# Nanobody variants against the cell division protein BolA

The target was the cell division protein BolA from a Porticoccaceae bacterium.

Target sequence: MNQNEINDLLNSNFKNSVIKVTLKDSYCNIFIASDQFKGLSKLKCQQLVYSYISEQIASGSIHAVDLKLMTLQEYRNEDSPK

Starting nanobody, numbered sequentially rather than by an antibody scheme: QVQLQESGGGLVQAGGSLRLSCAASGRWDDIYAIGWFRQAPGTEREFVAAIVILNGKEYYADSVKGRFTISIDKAKNTVYLQMNSLKPEDTAVYYCAAVIVRGSSVRKDYWGQGTQVTVSS

Computed backbone of the complex, before any changes:
């Protein structure tokens, strides 16, 4: 599975969200800002994302995963100049 | 702190069946998935099947779909691979592996020692 396929999979599951995916040598960096994370613990957010890429993790297609997850409000605060 | 022990390998004629077991000990609650991989001489290790512990989702390589079934007995911390309709090309050392994925960080894999499966024509 390539970077674009992972990106499309996540976009189909995280509507109205900011998604950035990098895949190099089976090392996957995933950034998601989404309102689907509202009210969820950090652990629950991670589990939700892992549930969508579970095949790639289990099969070894993705050898390493690095997640950065936040709500859209957190993203606007972090990324917005005043 | 996860240890894996495979068993159930052996010699079987083509068309036959074997069931492999992967018994896990240690920190079971840390395991995200347990999978089976195989390696024939002169080849790279390849994925066979896996099961995600929390939700029971099963994944199979295309070459084994319809013939192999992965299952779990959570009470015994054991994952099984039922291999039916075996072919000579299924001959390999079969390894189970446990995958730990926690937080936002790089995962860790734990591997068993392997069990030989030989399918004769």
């Amino acid at each position: 599975m390539n970077q674009n396929e992972i990106n499309d999979l996540l976009n189909s599951n995280f509507k109205n969200s900011v998604i950035k995916v990098t895949l190099k040598d089976s090392y996957c960096n995933i950034f998601i800002a989404s309102d689907q994370f509202k009210g969820l613990s950090k652990l629950k957010c991670q589990q939700l994302v892992y549930s969508y890429i579970s095949e790639q993790i289990a099969s070894g297609s993705i050898h390493a995963v690095d997640l950065k997850l936040m709500t859209l409000q957190e993203y606007r605060n972090e990324d917005s100049p005043k | 702190q996860v240890q894996l022990q495979e068993s159930g390998g052996g010699l079987v004629q083509a068309g036959g069946s074997l069931r492999l077991s992967c018994a896990a000990s240690g920190r079971w609650d840390d395991i995200y998935a347990i999978g089976w991989f195989r390696q024939a001489p002169g080849t790279e290790r390849e994925f066979v099947a896996a099961i995600v512990i929390l939700n029971g989702k099963e994944y199979y390589a295309d070459s084994v779909k319809g013939r192999f079934t992965i299952s779990i007995d959570k009470a015994k911390n054991t994952v099984y691979l039922q291999m039916n309709s075996l072919k000579p090309e299924d001959t390999a050392v079969y390894y189970c592996a446990a995958v730990i994925v926690r937080g936002s960080s790089v995962r860790k894999d734990y591997w068993g020692q392997g069990t030989q499966v030989t399918v004769s024509s």

All structures and binding outcomes described here were computed predictions, not measurements.

## CDR contacts with the target's helical face

The first mutant combined Y32H in CDR1 with V99I in CDR3, and the pair pushed predicted binding downward. In the parent sequence, Y32 lay against target Y50 and I57 and hydrogen-bonded to the Y50 backbone, while V99 only grazed target I57. The mutant had no reliable pose. A smaller, more polar ring may have covered this hydrophobic patch less well, but neither replacement was tested alone.

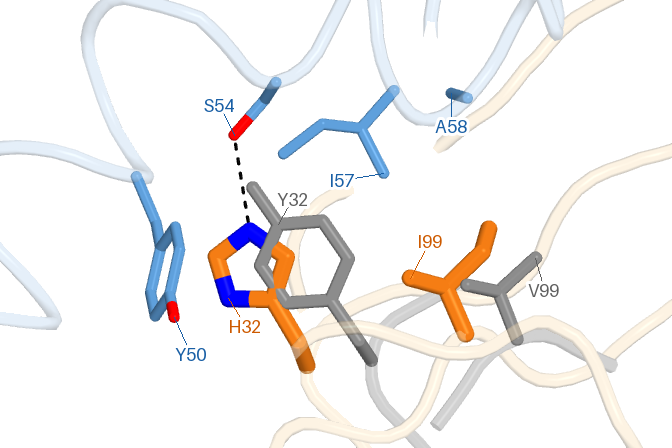
Y32H and V99I near target Y50, S54, I57 and A58, with old side chains in gray, new ones in orange and target residues in blue. The close-ups each come from a single predicted structure, whose polar contacts are dashed; the text follows the consensus of the predictions, so the two can differ.

The A50V mutant, altered in CDR2, performed worse than the parent sequence in the prediction. The binder's alanine had rested on target A58, and with valine the complex could not be placed with confidence. This close contact probably left little room for a branched side chain.

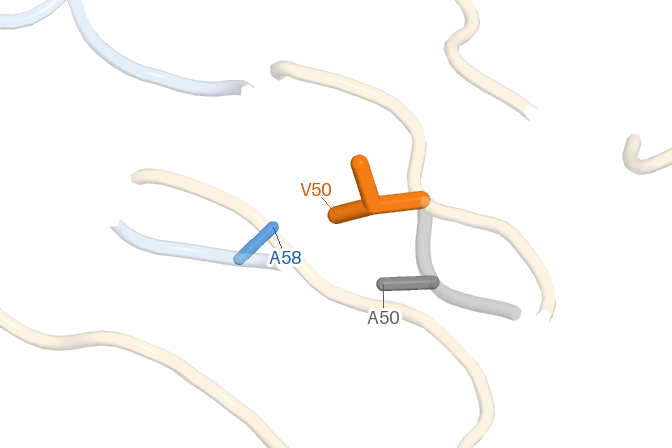
A50V beside target A58.

When introduced together, A33S in CDR1 and V106L in CDR3 improved predicted binding. S33 touched target A58 more lightly than alanine had. V106 had sat on target A64, whereas L106 reached target Y50 and I57 and paired its backbone with V65. Nearby, the binder's V99 settled on I57, R107 on A64, and K108 formed a backbone hydrogen bond with H63. The longer leucine plausibly helped CDR3 bridge the target's helix and strand, although its share was not isolated. Both replacements entered the parent sequence.

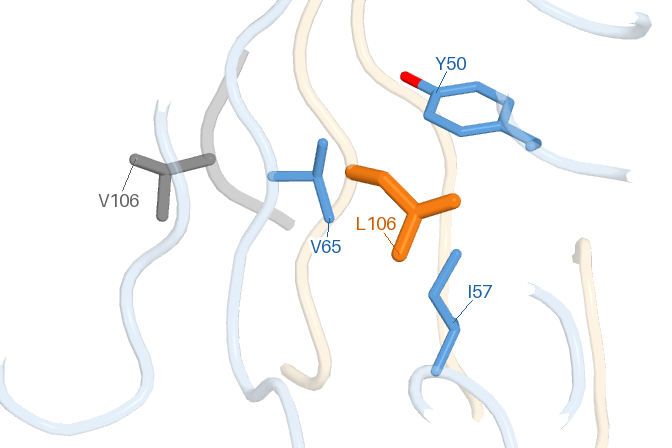
V106L with target Y50, I57 and V65, the old binder overlaid on the new pose.

Following V99G and R107G, both in CDR3, the modelled complex was much less stable. V99 had contacted target I57, while R107 had lain on target A64, hydrogen-bonded to the V65 backbone and formed a salt bridge with D66. No dependable pose remained. The two glycines removed hydrophobic bulk and a complementary charge, and may also have loosened the loop.

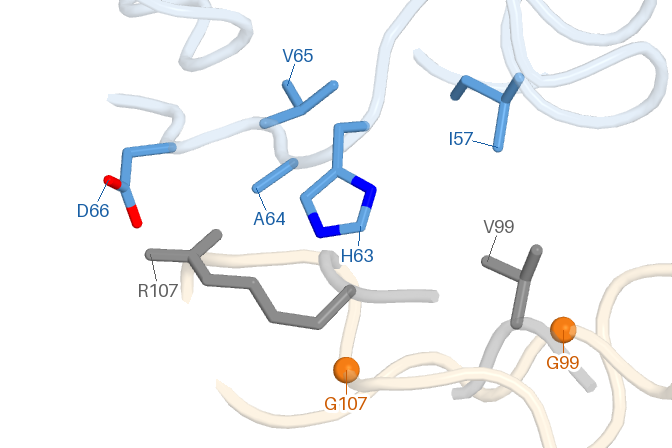
R107G and V99G near target I57, H63, A64, V65 and D66.

Y32D in CDR1 with V101P in CDR3 was expected to weaken the complex greatly. Y32 had covered target Y50 and I57, and V101 had brushed Y50, but the mutant's position was uncertain. A carboxylate is a poor partner for hydrophobic side chains, and proline restricts the backbone, so either could have been responsible.

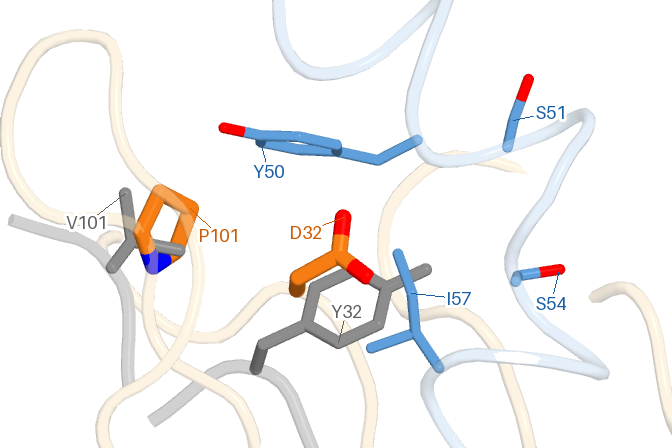
Y32D and V101P near target Y50, S51, S54 and I57.

Pairing Y32S with the CDR3 replacement S104G drove predicted binding sharply downward. Unlike the tyrosine, S32 made no lasting contact. S104 had shared a backbone hydrogen bond with target L67, whereas G104 only skimmed that residue and others nearby. The binder's Y59 also left target A58. Anchors on both helix and strand seemed to have given way.

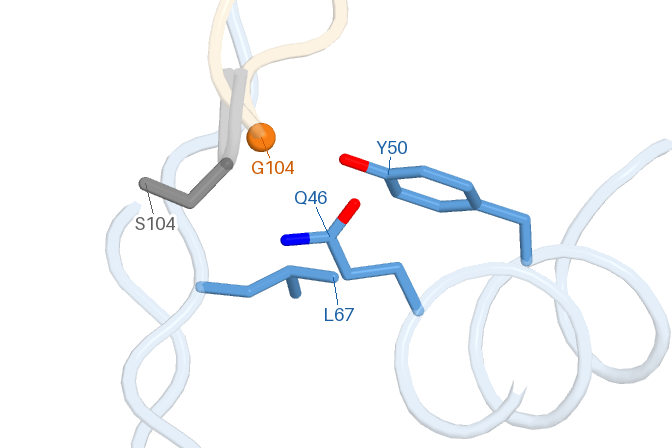
S104G near target Q46, Y50 and L67.

The mutant carrying S33P in CDR1 and Y59K in CDR2 was predicted to perform far worse than the parent sequence. S33 had only a faint contact with target A58, but Y59 had hydrogen-bonded to target S54 and lain across S54, E55 and A58. No convincing pose emerged. Losing that broad ring or distorting CDR1 with proline could each account for this.

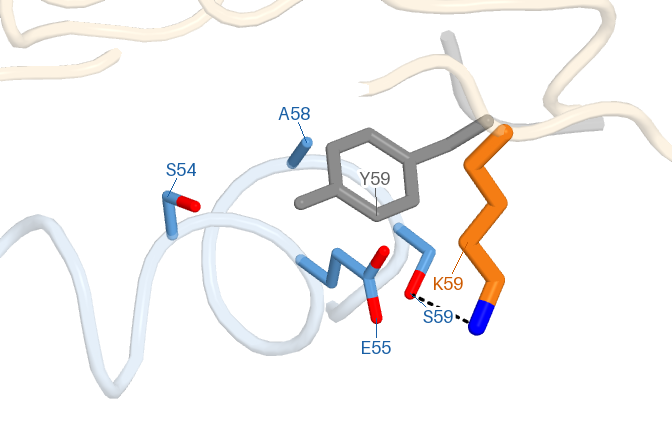
Y59K near target S54, E55, A58 and S59.

## CDR3 along the target's strand, and the neighbouring loops

Introduced alone into CDR3, K108L improved predicted binding. Leucine kept the lysine's backbone hydrogen bond with target H63, and the backbone of binder S104 gained one to target Y50. An uncharged side chain may have seated the loop better, though the contacts at position 108 itself did not explain the gain. K108L was carried forward.

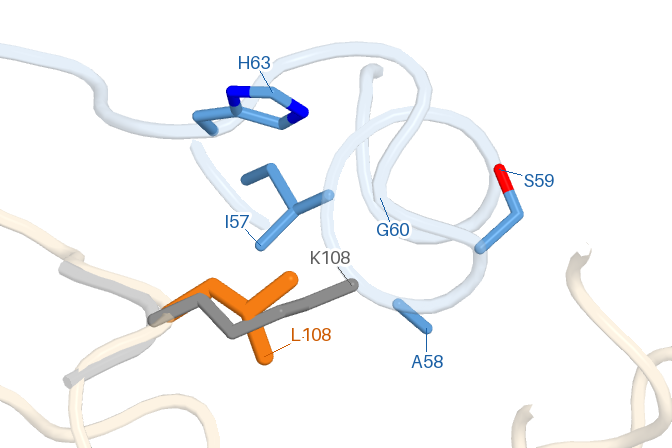
K108L near target I57, A58, S59, G60 and H63.

After V52S in CDR2, the computed complex was less stable. Valine had lightly touched target S54, and serine held no persistent contact. Even at the edge of the interface, some hydrophobic bulk appeared useful, perhaps to support the loop.

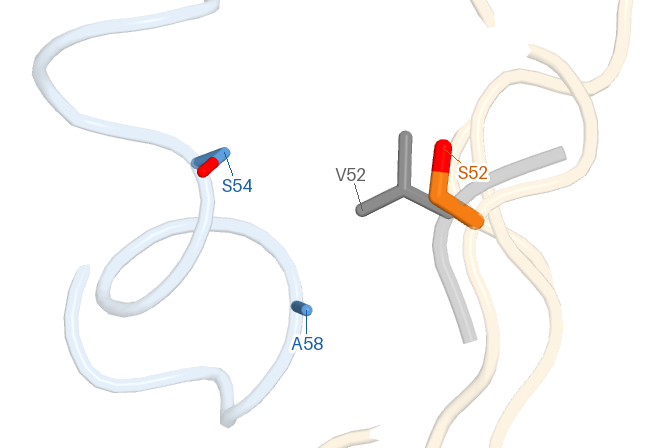
V52S near target S54 and A58.

Y32K in CDR1 together with S105A in CDR3 was expected to weaken the complex substantially. K32 still met target Y50 but no longer I57, and alanine could not keep the hydrogen bond from S105 to target D66. Binder S33 and V99 gained contacts with Y50, but Y59 left target A58, and S104 lost its bond to Y50 and one to the L67 backbone. The new contacts apparently did not make up for these losses.

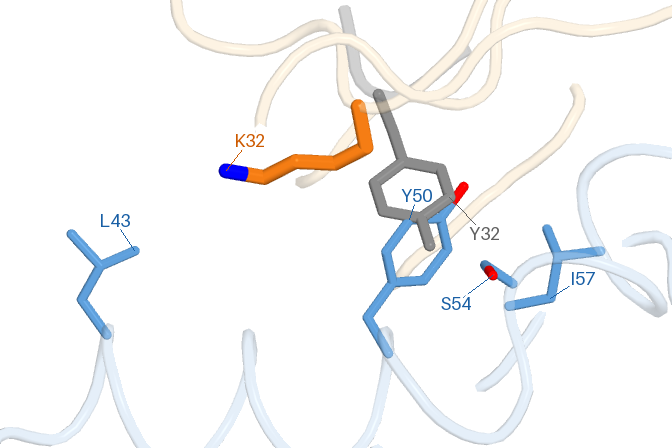
Y32K near target L43, Y50, S54 and I57.

At the same positions, Y32V with S105L lowered predicted binding. V32 likewise reached target Y50 but not I57, and L105 traded the D66 hydrogen bond for packing against target A64 and D66. Binder S33 and V52 picked up Y50 while S104 lost it, and F47 took over target A58 from A50 and Y59. Leucine offers a carboxylate no polar partner, which may have added to the cost of losing the tyrosine.

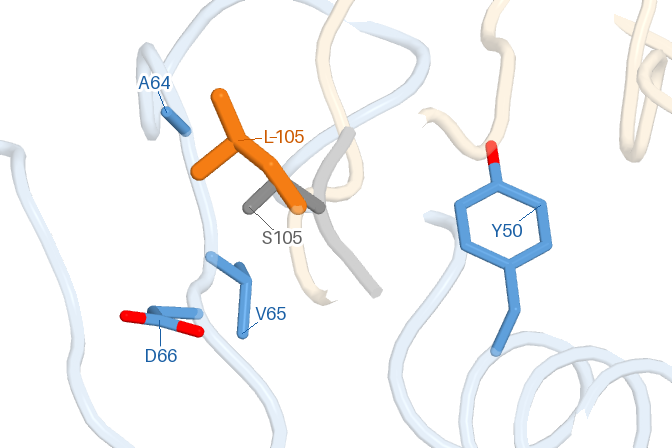
S105L near target Y50, A64, V65 and D66.

## The rim around target K42, Q46 and Q47

The mutant with L54Y in CDR2 and S104N in CDR3 outperformed the parent sequence in the prediction. Y54 packed against target Q47, which leucine had scarcely reached. N104 kept the backbone pairing with target L67 and exchanged the serine's other hydrogen bonds for ones to target K42 and Q46. An amide can both donate and accept hydrogen bonds, which likely suited this polar rim. Both replacements were kept, with their contributions unresolved.

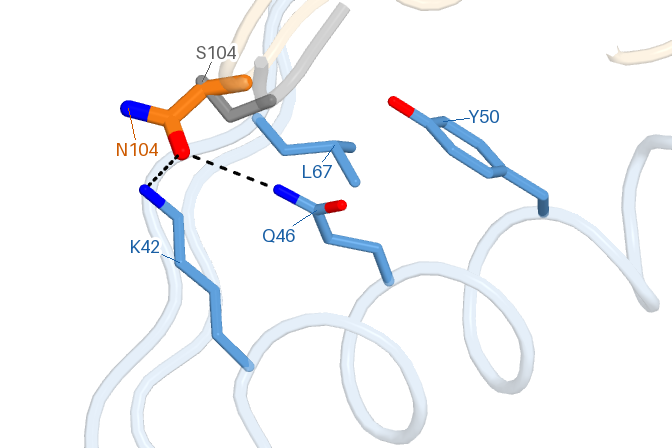
S104N with target K42, Q46, Y50 and L67.

On its own, Y54F in CDR2 impaired predicted binding. Both rings lay against target Q47, so the contacts did not account for the difference. The hydroxyl seemed to matter, possibly because it suited polar, partly exposed surroundings.

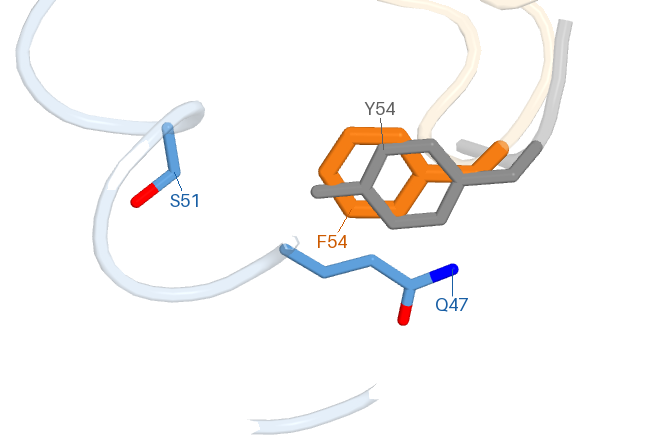
Y54F near target Q47 and S51.

## The patch around target Y50, I57 and A58

Following V52I in CDR2 and V99A in CDR3, the modelled complex was much more stable. I52 lightly touched target A58 as well as S54, while A99 drew back from target I57. Three other binder residues gained packing: F47 on target A58, V101 on Y50 and L106 on V65. Adding bulk at one site and trimming it at another may have let the surfaces fit more closely. The pair joined the parent sequence.

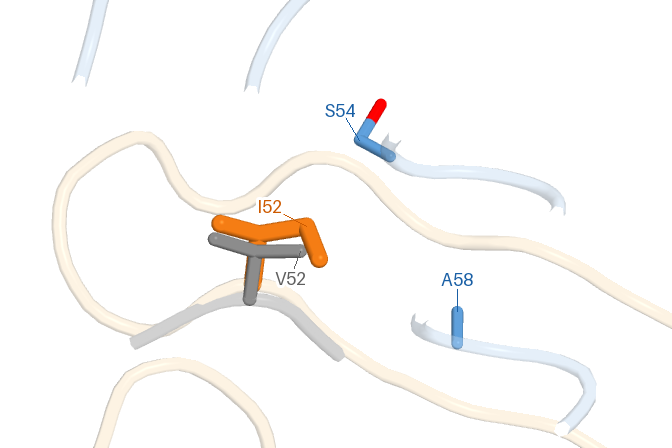
V52I near target S54 and A58.

I52L in CDR2 with L106Q in CDR3 was expected to weaken the complex severely. L52 pressed on target S54 but no longer touched A58. Q106 retained the leucine's contacts and added a hydrogen bond to the target V65 backbone. Binder Y32 and S105 also gained contacts, but F47, Y54 and G103 lost target A58, Q47 and Q46, respectively. Burying an amide among hydrophobic residues may have been costly, or the reshaped side chain at 52 may have shifted the binder.

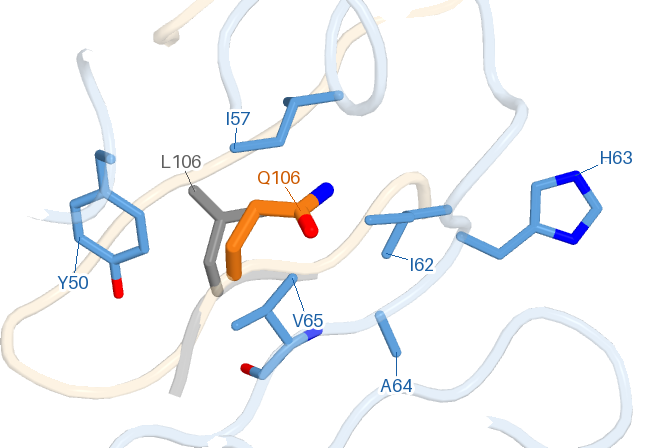
L106Q near target Y50, I57, I62, H63, A64 and V65.

Y59W in CDR2 combined with L106M in CDR3 moved predicted binding downward. W59 stayed on target E55 and A58 but lost both the packing and the hydrogen bond with S54. M106 kept target Y50, I57 and the backbone pairing, but no longer packed on V65. Both replacements were chemically conservative, which suggested that exact shape mattered at one or both sites.

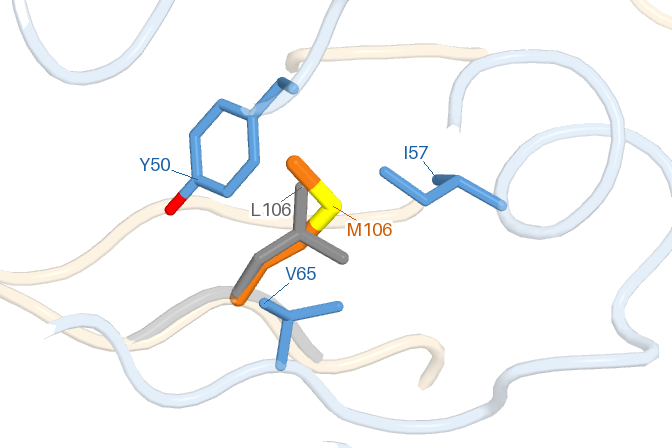
L106M near target Y50, I57 and V65.

The mutant with Y32N in CDR1 and Y59K in CDR2 fared worse than the parent sequence in the prediction. N32 hydrogen-bonded to target S54 instead of covering Y50 and I57. K59 gave up the tyrosine's contacts for one with target S59 and formed no salt bridge with E55. Binder S33, I52 and K57 gained packing, while F47, Y54 and G103 lost their holds on target A58, Q47 and Q46. Polar side chains seemed poor substitutes for the two rings.

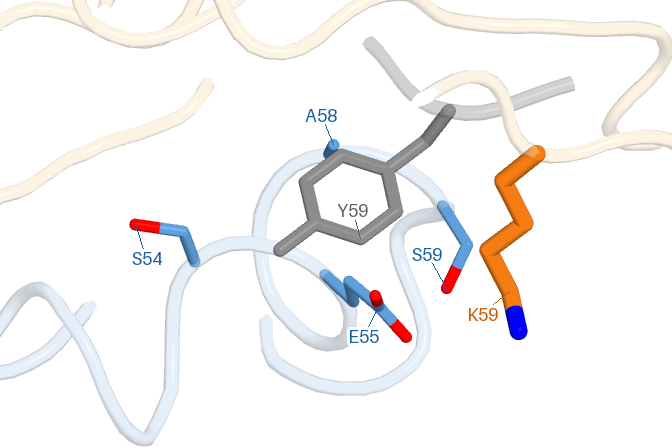
Y59K beside target S54, E55, A58 and S59.

## What the predictions favored against BolA

The best design carried A33S, V52I, L54Y, V99A, S104N, V106L and K108L. Its predicted binding was far better than that of the starting nanobody, and its interface was modelled with confidence.

Final sequence: QVQLQESGGGLVQAGGSLRLSCAASGRWDDIYSIGWFRQAPGTEREFVAAIIIYNGKEYYADSVKGRFTISIDKAKNTVYLQMNSLKPEDTAVYYCAAAIVRGNSLRLDYWGQGTQVTVSS

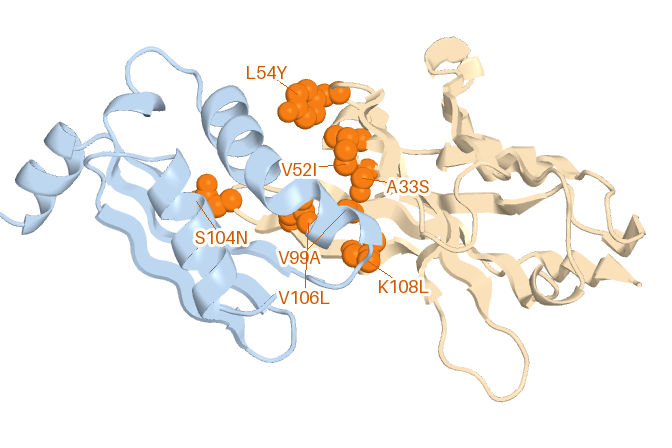
The final complex, with the target in pale blue, the binder in pale orange and side chains that differ from the start as orange spheres.

The predictions favored hydrophobic cover for target Y50 and I57, supplied by the binder's Y32 and L106, with V101 also on Y50. Around target S54 to G60, they favored tyrosine at binder position 59, a small alanine at 50, and the framework rings F37 and F47, which were never varied. Isoleucine at 52 worked well in combination with alanine at 99.

Along the target's strand and the loop before it, the favored CDR3 paired the backbones of N104, L106 and L108 with target L67, V65 and H63. Leucine was preferred to lysine at 108. Polar target residues were best met by polar partners: binder S105 and R107 for D66, N104 for K42 and Q46, and Y54 for Q47.

Single replacements argued against valine at binder position 50, serine at 52 and phenylalanine at 54. Every mutant that replaced Y32, Y59, S105 or L106, or introduced glycine or proline, was also predicted to bind less well, although each carried a second replacement that could have shared the blame.